# Fitting an antibody to an acidic site on a FaeA-like protein

A surface rich in carboxylates poses a chemical problem for a binder. Aspartate and glutamate are well solvated, and covering them is costly unless hydrogen bonds or opposite charges replace the displaced water. The site considered here, on the FaeA-like protein of Haladaptatus, combined acidic helices with a neighboring loop of proline, alanine and valine.

Target sequence: MVTGEPTIETKEIVAAIRDAPAPVVNTRYLADEFDTTIERMKNRLTELVEEGVLEHTEARNRGHLWWLSVETEMES

The binder was an antibody Fv, comprising the variable domains of a heavy chain (HC) and a light chain (LC).

Starting design: VH: QVQLVQSGAEVKKPGASVKVSCKASGYTFTSYYMHWVRQAPGQGLEWMGRILPSSGRKKYAPRLQDRVTMTRDTSTSTVYMELSSLRSEDTAVYYCARGRRGRFDYWGQGTTVTVSS VL: DVVMTQSPLSLPVTLGQPASISCKSSQSLLVFMNYQGLNWFQQRPGQSPRRLIYEASKRASGVPDRFSGSGSGTDFTLKISRVEAEDVGVYYCMQNLQTPLTFGQGTRLEIK

Predicted starting complex, target first:
Amino acid sequence: MVTGEPTIETKEIVAAIRDAPAPVVNTRYLADEFDTTIERMKNRLTELVEEGVLEHTEARNRGHLWWLSVETEMES
Amino acid sequence: QVQLVQSGAEVKKPGASVKVSCKASGYTFTSYYMHWVRQAPGQGLEWMGRILPSSGRKKYAPRLQDRVTMTRDTSTSTVYMELSSLRSEDTAVYYCARGRRGRFDYWGQGTTVTVSS
Amino acid sequence: DVVMTQSPLSLPVTLGQPASISCKSSQSLLVFMNYQGLNWFQQRPGQSPRRLIYEASKRASGVPDRFSGSGSGTDFTLKISRVEAEDVGVYYCMQNLQTPLTFGQGTRLEIK
């Protein structure tokens, strides 16, 4: 539970990644979009990976990278 | 199939406001950004801003930030763009477009707004 | 703001011949992992714009293979290998790397 800040909904994060200039984003991109901290955004994105909404990797010198799972990408 | 249907043409006087609607169908309305783009007669395209229908979160072009308001009604799958303090240079066709990796993969038919004294 | 500069602004072309449109950005449009925030749109007379090319070189669904995009960084090109009558219209490049999103001035393609 995020005390003092509203929970960022799954649909919002999916839409932001869909609108991004690339199919892969870093945590900073989303944190800036939702006006929140890197740490809070990373925690939320990790939840979405566990739910099968996102995929994730940690890239040397680029940090965490996130993208929509195939199933989520194919949803309308 | 995806459709974006906009409200009809408007004629306004300088200083007035206009509110253009864009009704979406054929997709999950709340899962995509909606963008607004305008085109003055004989001119190029100008991005005005975007709105996320699920939350109402928005970002406006700095040139228009003080005069533009974007809203939505999720129960009717409709976004709205309102432009206030109209000037003759606001005469344009106004388009809504669905965002997907900046491709604007679907566009509304356009709404002509004419501002004349 | 990222300034997008197209050339030429007017492009008369003989039917069946190739056409080439240049788009230059005031800063690099390179994104993570070699993706590029450069898009091309076509606007036929009296119609809304439609998507042609995204990520500098990828054709959108339903776009004929006579359209191709190339380039990277700041210099991009849209090519039509054999111009057909239905290709008449105005072509715009657009960057989506950062807000505000910005378009080139447009290139009007006409059959001479």
């Amino acid at each position: 539970m995020v005390t003092g800040e509203p929970t960022i909904e799954t649909k919002e994060i999916v839409a932001a990644i869909r609108d991004a200039p690339a199919p892969v984003v870093n945590t900073r991109y989303l944190a800036d979009e939702f006006d929140t901290t890197i740490e809070r955004m990373k925690n939320r994105l990790t939840e979405l990976v566990e739910e099968g909404v996102l995929e994730h990797t940690e890239a040397r010198n680029r940090g965490h990278l996130w993208w929509l799972s195939v199933e989520t990408e194919m949803e309308s | 199939q995806v459709q974006l249907v906009q409200s009809g043409a408007e004629v306004k006087k300088p200083g007035a406001s206009v509110k253009v609607s864009c009704k979406a169908s054929g997709y999950t309305f709340t899962s995509y950004y909606m963008h607004w783009v305008r085109q003055a007669p004989g001119q190029g395209l100008e991005w005005m801003g975007r709105i996320l229908p699920s939350s109402g979160r928005k970002k406006y072009a700095p040139r228009l930030q003080d005069r533009v308001t974007m809203t939505r009604d999720t129960s009717t799958s409709t976004v709205y763009m309102e432009l206030s303090s109209l000037r003759s240079e606001d005469t344009a066709v106004y388009y809504c477009a669905r965002g997907r990796r900046g491709r604007f993969d679907y566009w509304g038919q356009g709404t002509t707004v004419t501002v004349s004294s | 703001d990222v300034v997008m500069t197209q050339s030429p602004l007017s492009l008369p072309v003989t039917l069946g011949q190739p056409a080439s449109i240049s788009c230059k950005s005031s800063q690099s449009l390179l994104v993570f992992m070699n993706y590029q925030g450069l898009n091309w749109f076509q606007q036929r007379p009296g119609q809304s714009p439609r998507r042609l090319i995204y990520e500098a070189s990828k054709r959108a669904s339903g776009v004929p293979d006579r359209f191709s995009g190339s380039g990277s960084g700041t210099d991009f090109t849209l090519k039509i290998s054999r111009v057909e009558a239905e290709d008449v219209g105005v072509y715009y490049c657009m960057q989506n790397l950062q807000t505000p999103l910005t378009f080139g001035q447009g290139t009007r393609l006409e059959i001479k």

All structures and outcomes were computed rather than measured, with changes in binding judged by how a structure prediction model scored each interface. Residues are numbered sequentially along each chain, not by an antibody convention.

Initially, the HC complementarity-determining regions (CDRs) faced target Glu12, Asp19, Glu33 and Glu73, while the LC lay against the target loop around Pro21. Each round edited the best design so far, called the working design, and was compared with it.

## Round 1: HC T30Q

HC Thr30, in CDR-H1, only grazed target Lys11 before it was changed to glutamine. The edit was predicted to be neutral and was not kept. The longer side chain rested against Lys11, and LC Met33 gained contact with target Val24. Holding two flexible side chains together may have cost about as much as their contact returned.

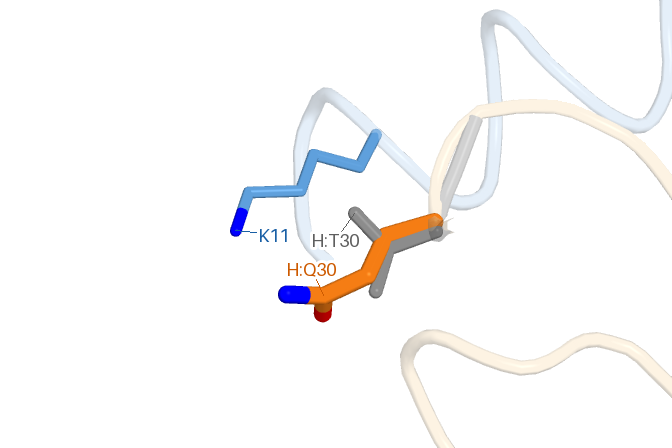
HC T30Q beside target Lys11, with the old side chain in gray, the new one in orange and the target in blue. Only one of the repeated predictions is pictured each time, with dashes for its possible hydrogen bonds; a bond that most other predictions lack is treated as absent in the text.

## Round 2: HC L52N

In CDR-H2, asparagine replaced HC Leu52, which lay against target Glu12. The variant was predicted to bind better and became the working design.

Asn52 preserved the packing and added a hydrogen bond to the Glu12 backbone. HC Thr28 also met target Lys11, and HC Ser54 met both Lys11 and Glu12. Asparagine branches at the same point as leucine but ends in an amide, which probably suited this polar stretch of helix better than hydrocarbon did.

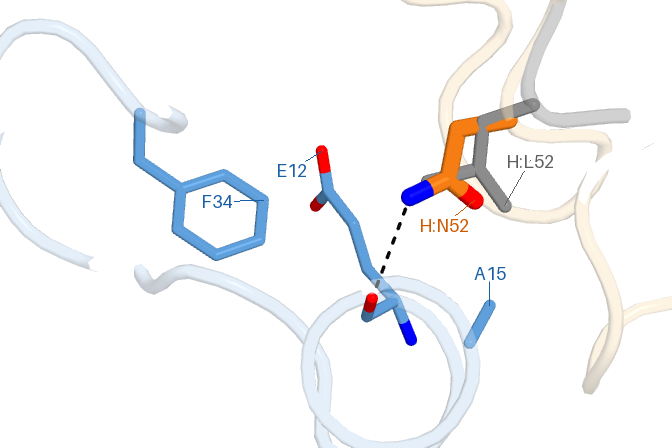
HC L52N with target Glu12, Ala15 and Phe34.

## Round 3: LC F32I

In the working design, LC Phe32 of CDR-L1 leaned on target Val24, Arg62 and Leu65. Its replacement by isoleucine was favored by the calculation and carried forward.

Ile32 made only glancing contact with target Ala22, Val24, Asn26 and Leu65, so the contacts did not readily explain the gain. A smaller side chain may have let the rest of the antibody settle more comfortably.

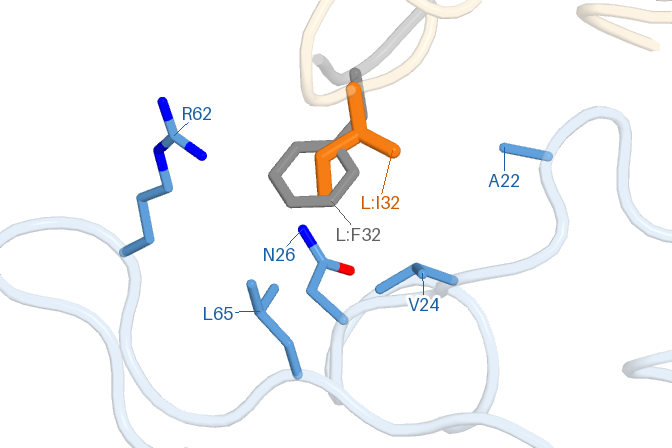
LC F32I among target Ala22, Val24, Asn26, Arg62 and Leu65.

## Round 4: HC R101G and LC M33E

HC Arg101, in CDR-H3, packed against target Pro23 and shared a backbone-to-backbone hydrogen bond with target Arg18. It became glycine, while LC Met33 in CDR-L1, which brushed target Val24 and Leu65, became glutamate. Together the edits were predicted to diminish binding, and both were dropped.

Gly101 kept only faint contact with target Arg18 and Asp19, and LC Glu33 scarcely reached target Arg62 and Leu65. HC Thr28 also lost its backbone hydrogen bond to target Ser76. Glycine could have loosened CDR-H3, but neither edit was tested alone.

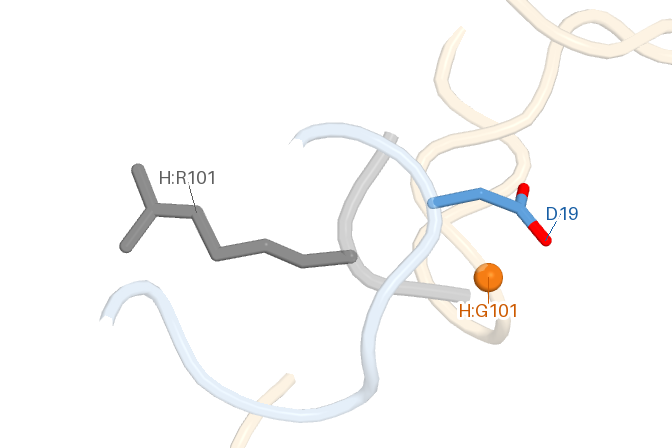
HC R101G near target Asp19, with the old binder laid onto the new pose.

## Round 5: HC Y32N and HC S54A

HC Tyr32 in CDR-H1, resting on target Arg18, was changed to asparagine. At the same time, HC Ser54 in CDR-H2, against target Lys11 and Glu12, was changed to alanine. The pair was predicted to be beneficial and entered the working design.

Asn32 only skimmed target Ala15 and Arg18, whereas Ala54 retained the packing of the serine. Removing the ring may have eased the fit near Arg18, or removing the serine hydroxyl may have lowered the cost of excluding water. The round could not separate these possibilities.

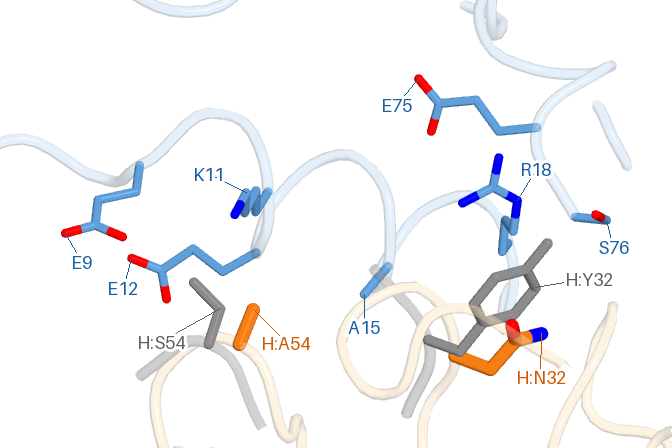
HC Y32N and HC S54A with target residues including Lys11, Glu12, Ala15 and Arg18.

## Round 6: HC N52P

Proline was substituted for HC Asn52, which packed against target Glu12 and bonded to its backbone. The calculation disfavored the edit, so asparagine stayed.

Pro52, which cannot donate a hydrogen bond, had no persistent target contact. HC Ser55 lost its bond to Glu12, and packing disappeared between HC Ala54 and target Lys11 and between HC Tyr33 and target Glu33. New contacts from HC Arg100 and Arg101 to target Glu73, and from LC Val31 to target Ala22, apparently did not compensate. The rigid ring may have reshaped CDR-H2.

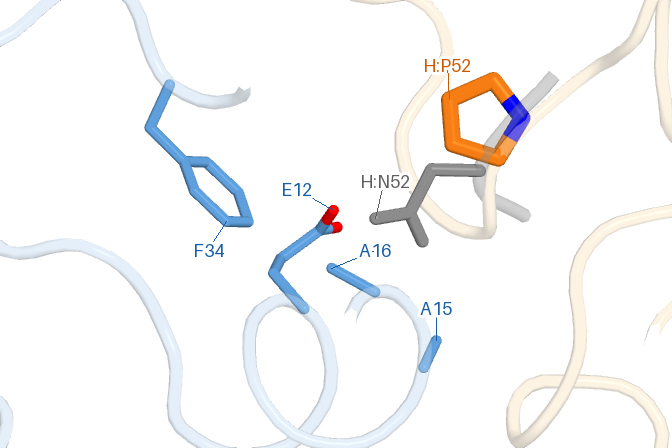
HC N52P with target Glu12, Ala15, Ala16 and Phe34.

## Round 7: HC K58T

HC Lys58 belonged to CDR-H2 but had no lasting contact with the target. Changing it to threonine left predicted binding about the same, and the working design stood. Thr58 was equally unengaged, suggesting that this position lay outside the binding surface.

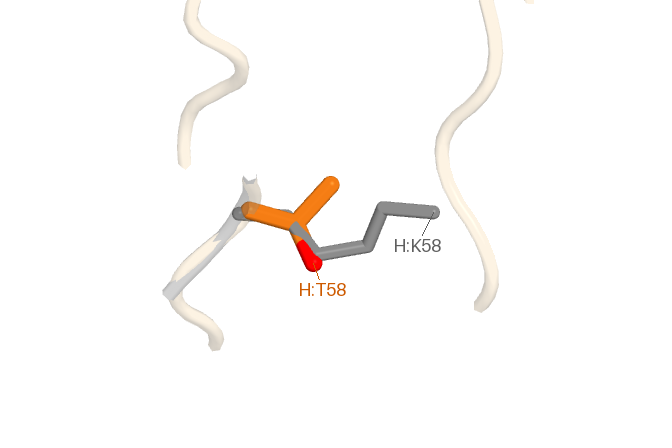
HC K58T, with no target residue close enough to be drawn.

## Round 8: HC N32Y and LC M33F

HC Asn32, lightly touching target Ala15 and Arg18, was returned to tyrosine. LC Met33, by now without a stable target contact, became phenylalanine. This variant was inferior by the score and was set aside.

Tyr32 again lay on Arg18, LC Phe33 packed against target Arg62 and Leu65, and LC Val31 reached target Ala22. Both rings occupied regions from which rounds 3 and 5 had removed aromatic bulk. Either might have hindered the overall fit despite the added contact.

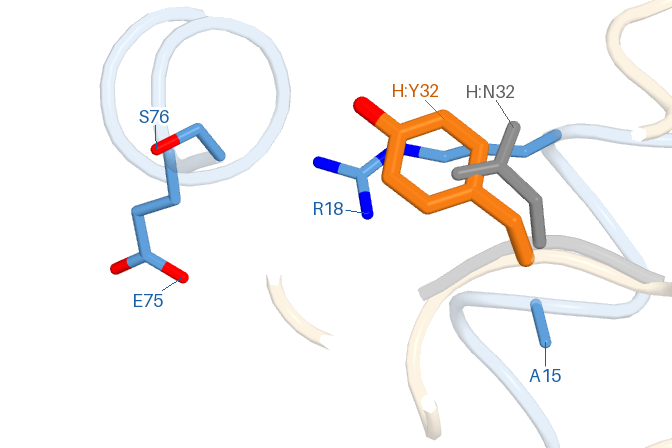
HC N32Y with target Ala15, Arg18, Glu75 and Ser76.

## Round 9: HC Y27H

Histidine replaced HC Tyr27, a CDR-H1 residue that just reached target Ser76. The edit was predicted to be deleterious and was discarded. His27 made no consistent target contact. So marginal a loss explained little, and the tyrosine may instead have helped support its own loop.

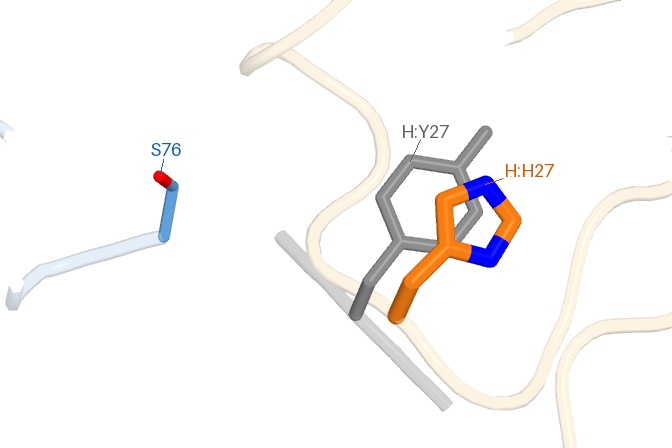
HC Y27H near target Ser76.

## Round 10: HC R50Y

HC Arg50 in CDR-H2, then forming a salt bridge with target Glu33, was changed to tyrosine. The calculation showed no clear preference, and arginine was retained.

Tyr50 hydrogen-bonded to the same glutamate, while HC Lys59 supplied a new salt bridge to it. The carboxylate thus still had a donor and a countercharge, which probably made the exchange tolerable.

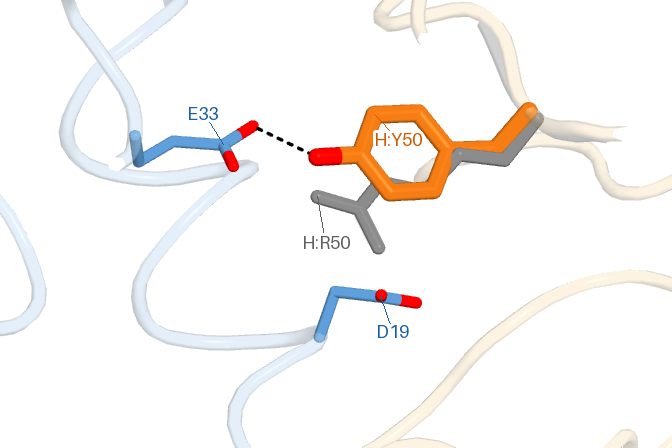
HC R50Y with target Asp19 and Glu33.

## Round 11: HC N52A

HC Asn52, the partner of the target Glu12 backbone, was shortened to alanine. The variant was predicted to bind worse and was not adopted. Ala52 maintained neither the hydrogen bond nor the packing. Because alanine lacks the backbone constraints of proline, this result suggested that the asparagine side chain itself contributed.

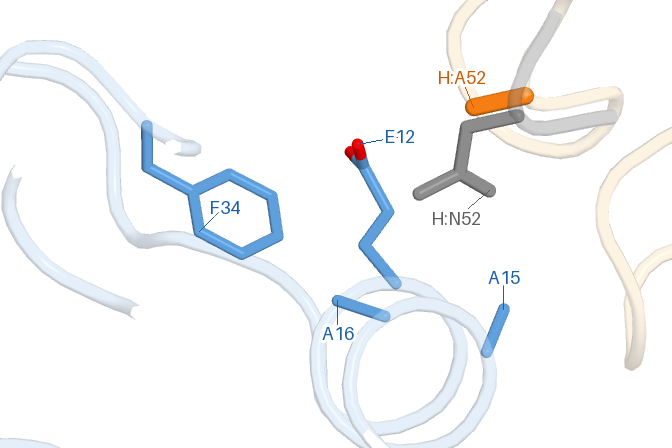
HC N52A with target Glu12, Ala15, Ala16 and Phe34.

## Round 12: HC H35N

HC His35 in CDR-H1 formed a hydrogen bond with target Asp19. Substituting asparagine was predicted to diminish binding greatly, so histidine remained.

Asn35 did not hold contact with the target, and a new salt bridge from HC Lys59 to target Glu33 did not make up the difference. Asparagine can also donate hydrogen bonds, but it was probably too short to reach the carboxylate from here.

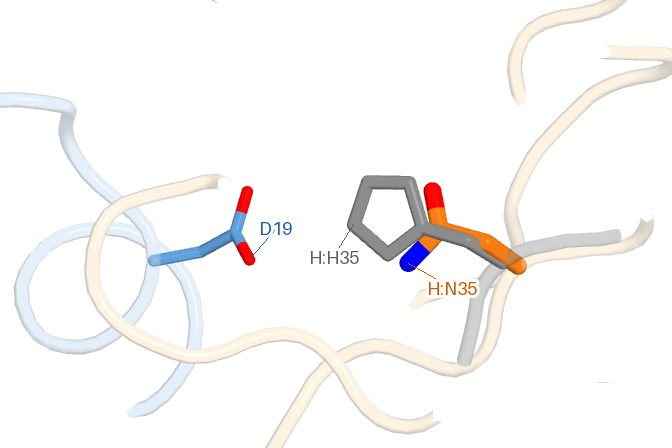
HC H35N beside target Asp19.

## Round 13: LC V31M

LC Val31 in CDR-L1, seated against target Pro21, was changed to methionine. The edit was disfavored by the calculation and left behind.

Met31 covered both Pro21 and target Ala22, and HC Lys59 again paired with target Glu33. These gains did not account for the outcome. One possibility was that ordering a flexible methionine cost more than seating a compact valine.

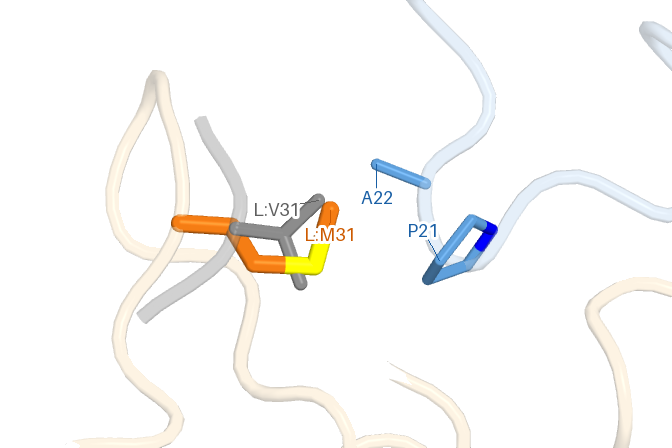
LC V31M with target Pro21 and Ala22.

## Round 14: HC Y33R

HC Tyr33 in CDR-H1 lay across target Ala15, Ala16, Asp19 and Glu33, and hydrogen-bonded to the last of these. With arginine in its place, the variant was predicted to bind far worse, and tyrosine was kept.

The complex could not be modelled with confidence, so no new contacts could be assigned. A positive charge might seem suited to the nearby acids, but arginine probably could not reproduce the fit of a broad ring over the two alanines.

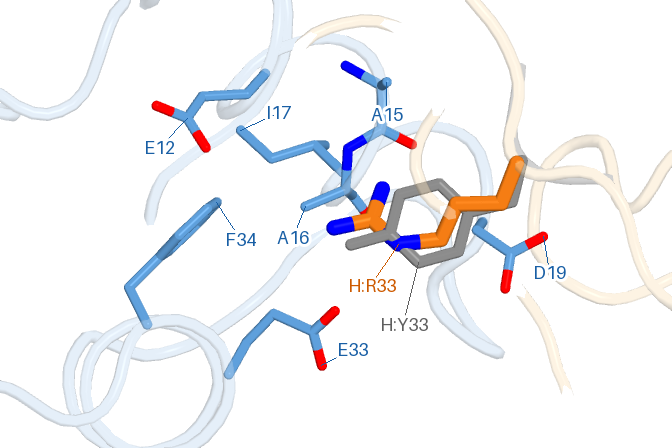
HC Y33R laid onto the earlier design's pose, with target residues including Ala15, Ala16, Asp19 and Glu33.

## Round 15: HC S31D and HC Y33F

HC Ser31 in CDR-H1, whose backbone bonded to target Arg18, became aspartate. HC Tyr33, with its broad packing and its bond to target Glu33, became phenylalanine. The combination was predicted to be deleterious, and neither edit was retained.

Asp31 kept the backbone bond and added packing and a salt bridge with Arg18, while LC Val31 gained contact with target Ala22. Phe33 preserved the ring packing but lost the hydrogen bond. The missing hydroxyl was a plausible cause, although adding negative charge near an acidic target could also have mattered.

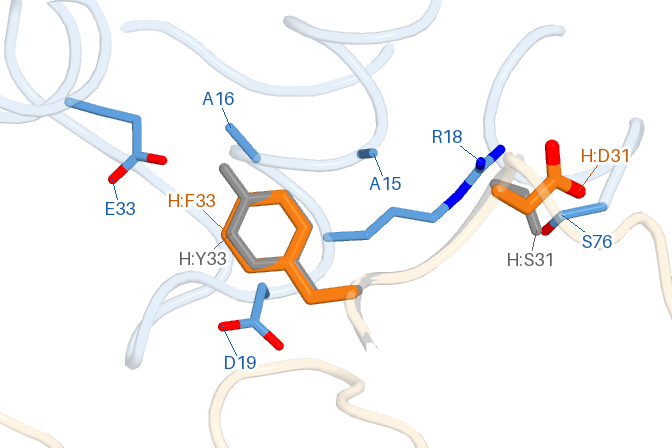
HC S31D and HC Y33F with target residues including Ala15, Ala16, Arg18, Asp19 and Glu33.

## Round 16: HC N52D

HC Asn52, still bonded to the backbone of target Glu12, was exchanged for aspartate. The variant was far inferior by the score and was rejected.

Asp52 placed a negative charge close to that of Glu12. The shape had hardly changed, but a hydrogen-bond donor was gone. Repulsion on top of that loss probably explained why the predicted penalty exceeded those of alanine and proline.

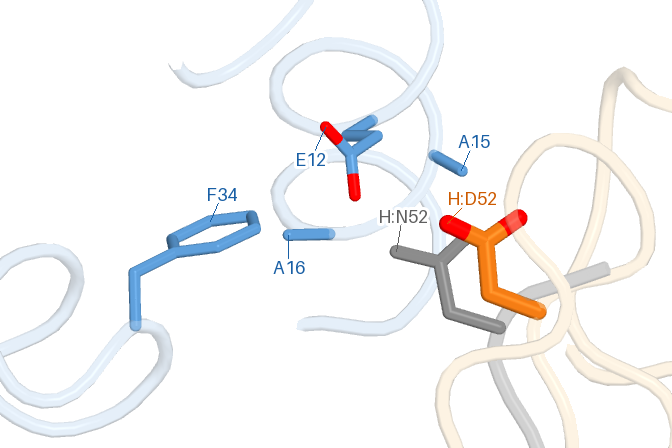
HC N52D with target Glu12, Ala15, Ala16 and Phe34.

## Round 17: HC N32F

Phenylalanine replaced HC Asn32, which made only slight contact with target Ala15 and Arg18. The edit was predicted to diminish binding, and asparagine stayed.

Phe32 lay against Arg18, as tyrosine had. This single edit agreed with the paired edits of rounds 5 and 8 in suggesting that a ring fitted less well here, although the contacts did not reveal why.

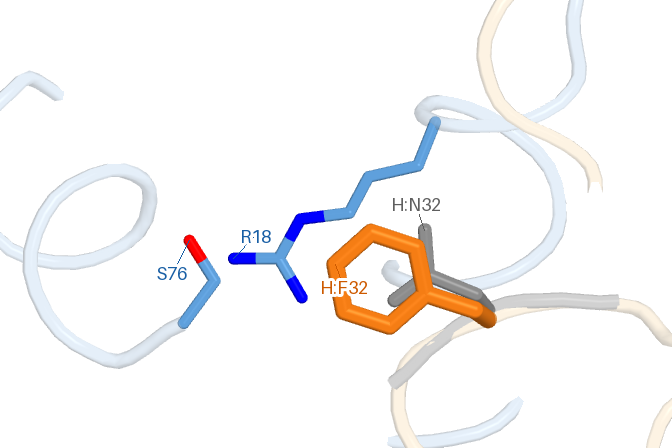
HC N32F with target Arg18 and Ser76.

## The design carrying HC Y32N, L52N and S54A with LC F32I

The best design overall emerged from round 5. Its interface was modelled with confidence, and it was predicted to bind far better than the starting antibody.

Final design: VH: QVQLVQSGAEVKKPGASVKVSCKASGYTFTSNYMHWVRQAPGQGLEWMGRINPASGRKKYAPRLQDRVTMTRDTSTSTVYMELSSLRSEDTAVYYCARGRRGRFDYWGQGTTVTVSS VL: DVVMTQSPLSLPVTLGQPASISCKSSQSLLVIMNYQGLNWFQQRPGQSPRRLIYEASKRASGVPDRFSGSGSGTDFTLKISRVEAEDVGVYYCMQNLQTPLTFGQGTRLEIK

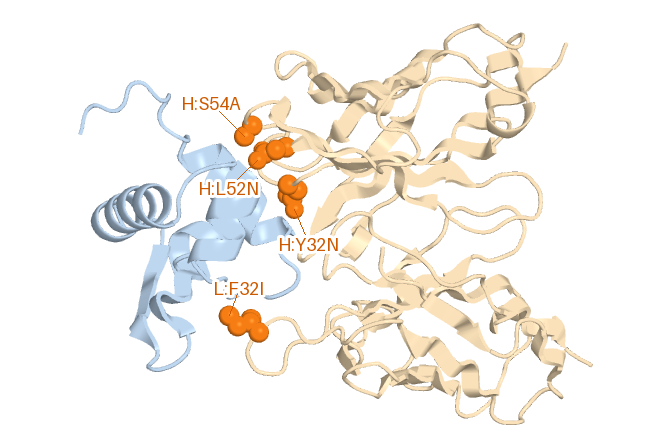
The whole final complex, with the target in pale blue, the binder in pale orange and the side chains that differ from the start as orange spheres.

## What this target wanted from a binder

The predictions favored well-placed hydrogen-bond donors along the acidic helices: HC Tyr33 to cover target Ala15 and Ala16 while bonding to target Glu33, HC His35 to reach target Asp19, and a neutral HC Asn52 to meet the backbone of target Glu12. HC Ser55 and Arg57 also engaged Glu12, and HC Arg100 paired with target Glu73, though these were never varied. HC position 50 accepted either arginine or tyrosine. Backbone bonds from HC Ser31, Arg101 and Gly102 secured target Arg18 and Asp19 in the model.

Along the nonpolar target loop, LC Val31, Tyr35 and Asn96 covered Pro21 to Pro23. The calculation preferred compact, branched side chains at LC positions 31 and 32, and asparagine over a ring at HC position 32.

The changes most strongly disfavored were a negative charge at HC position 52, the shorter asparagine at HC position 35 and arginine at HC position 33. Extra bulk at the margins often added contacts without improving predicted binding.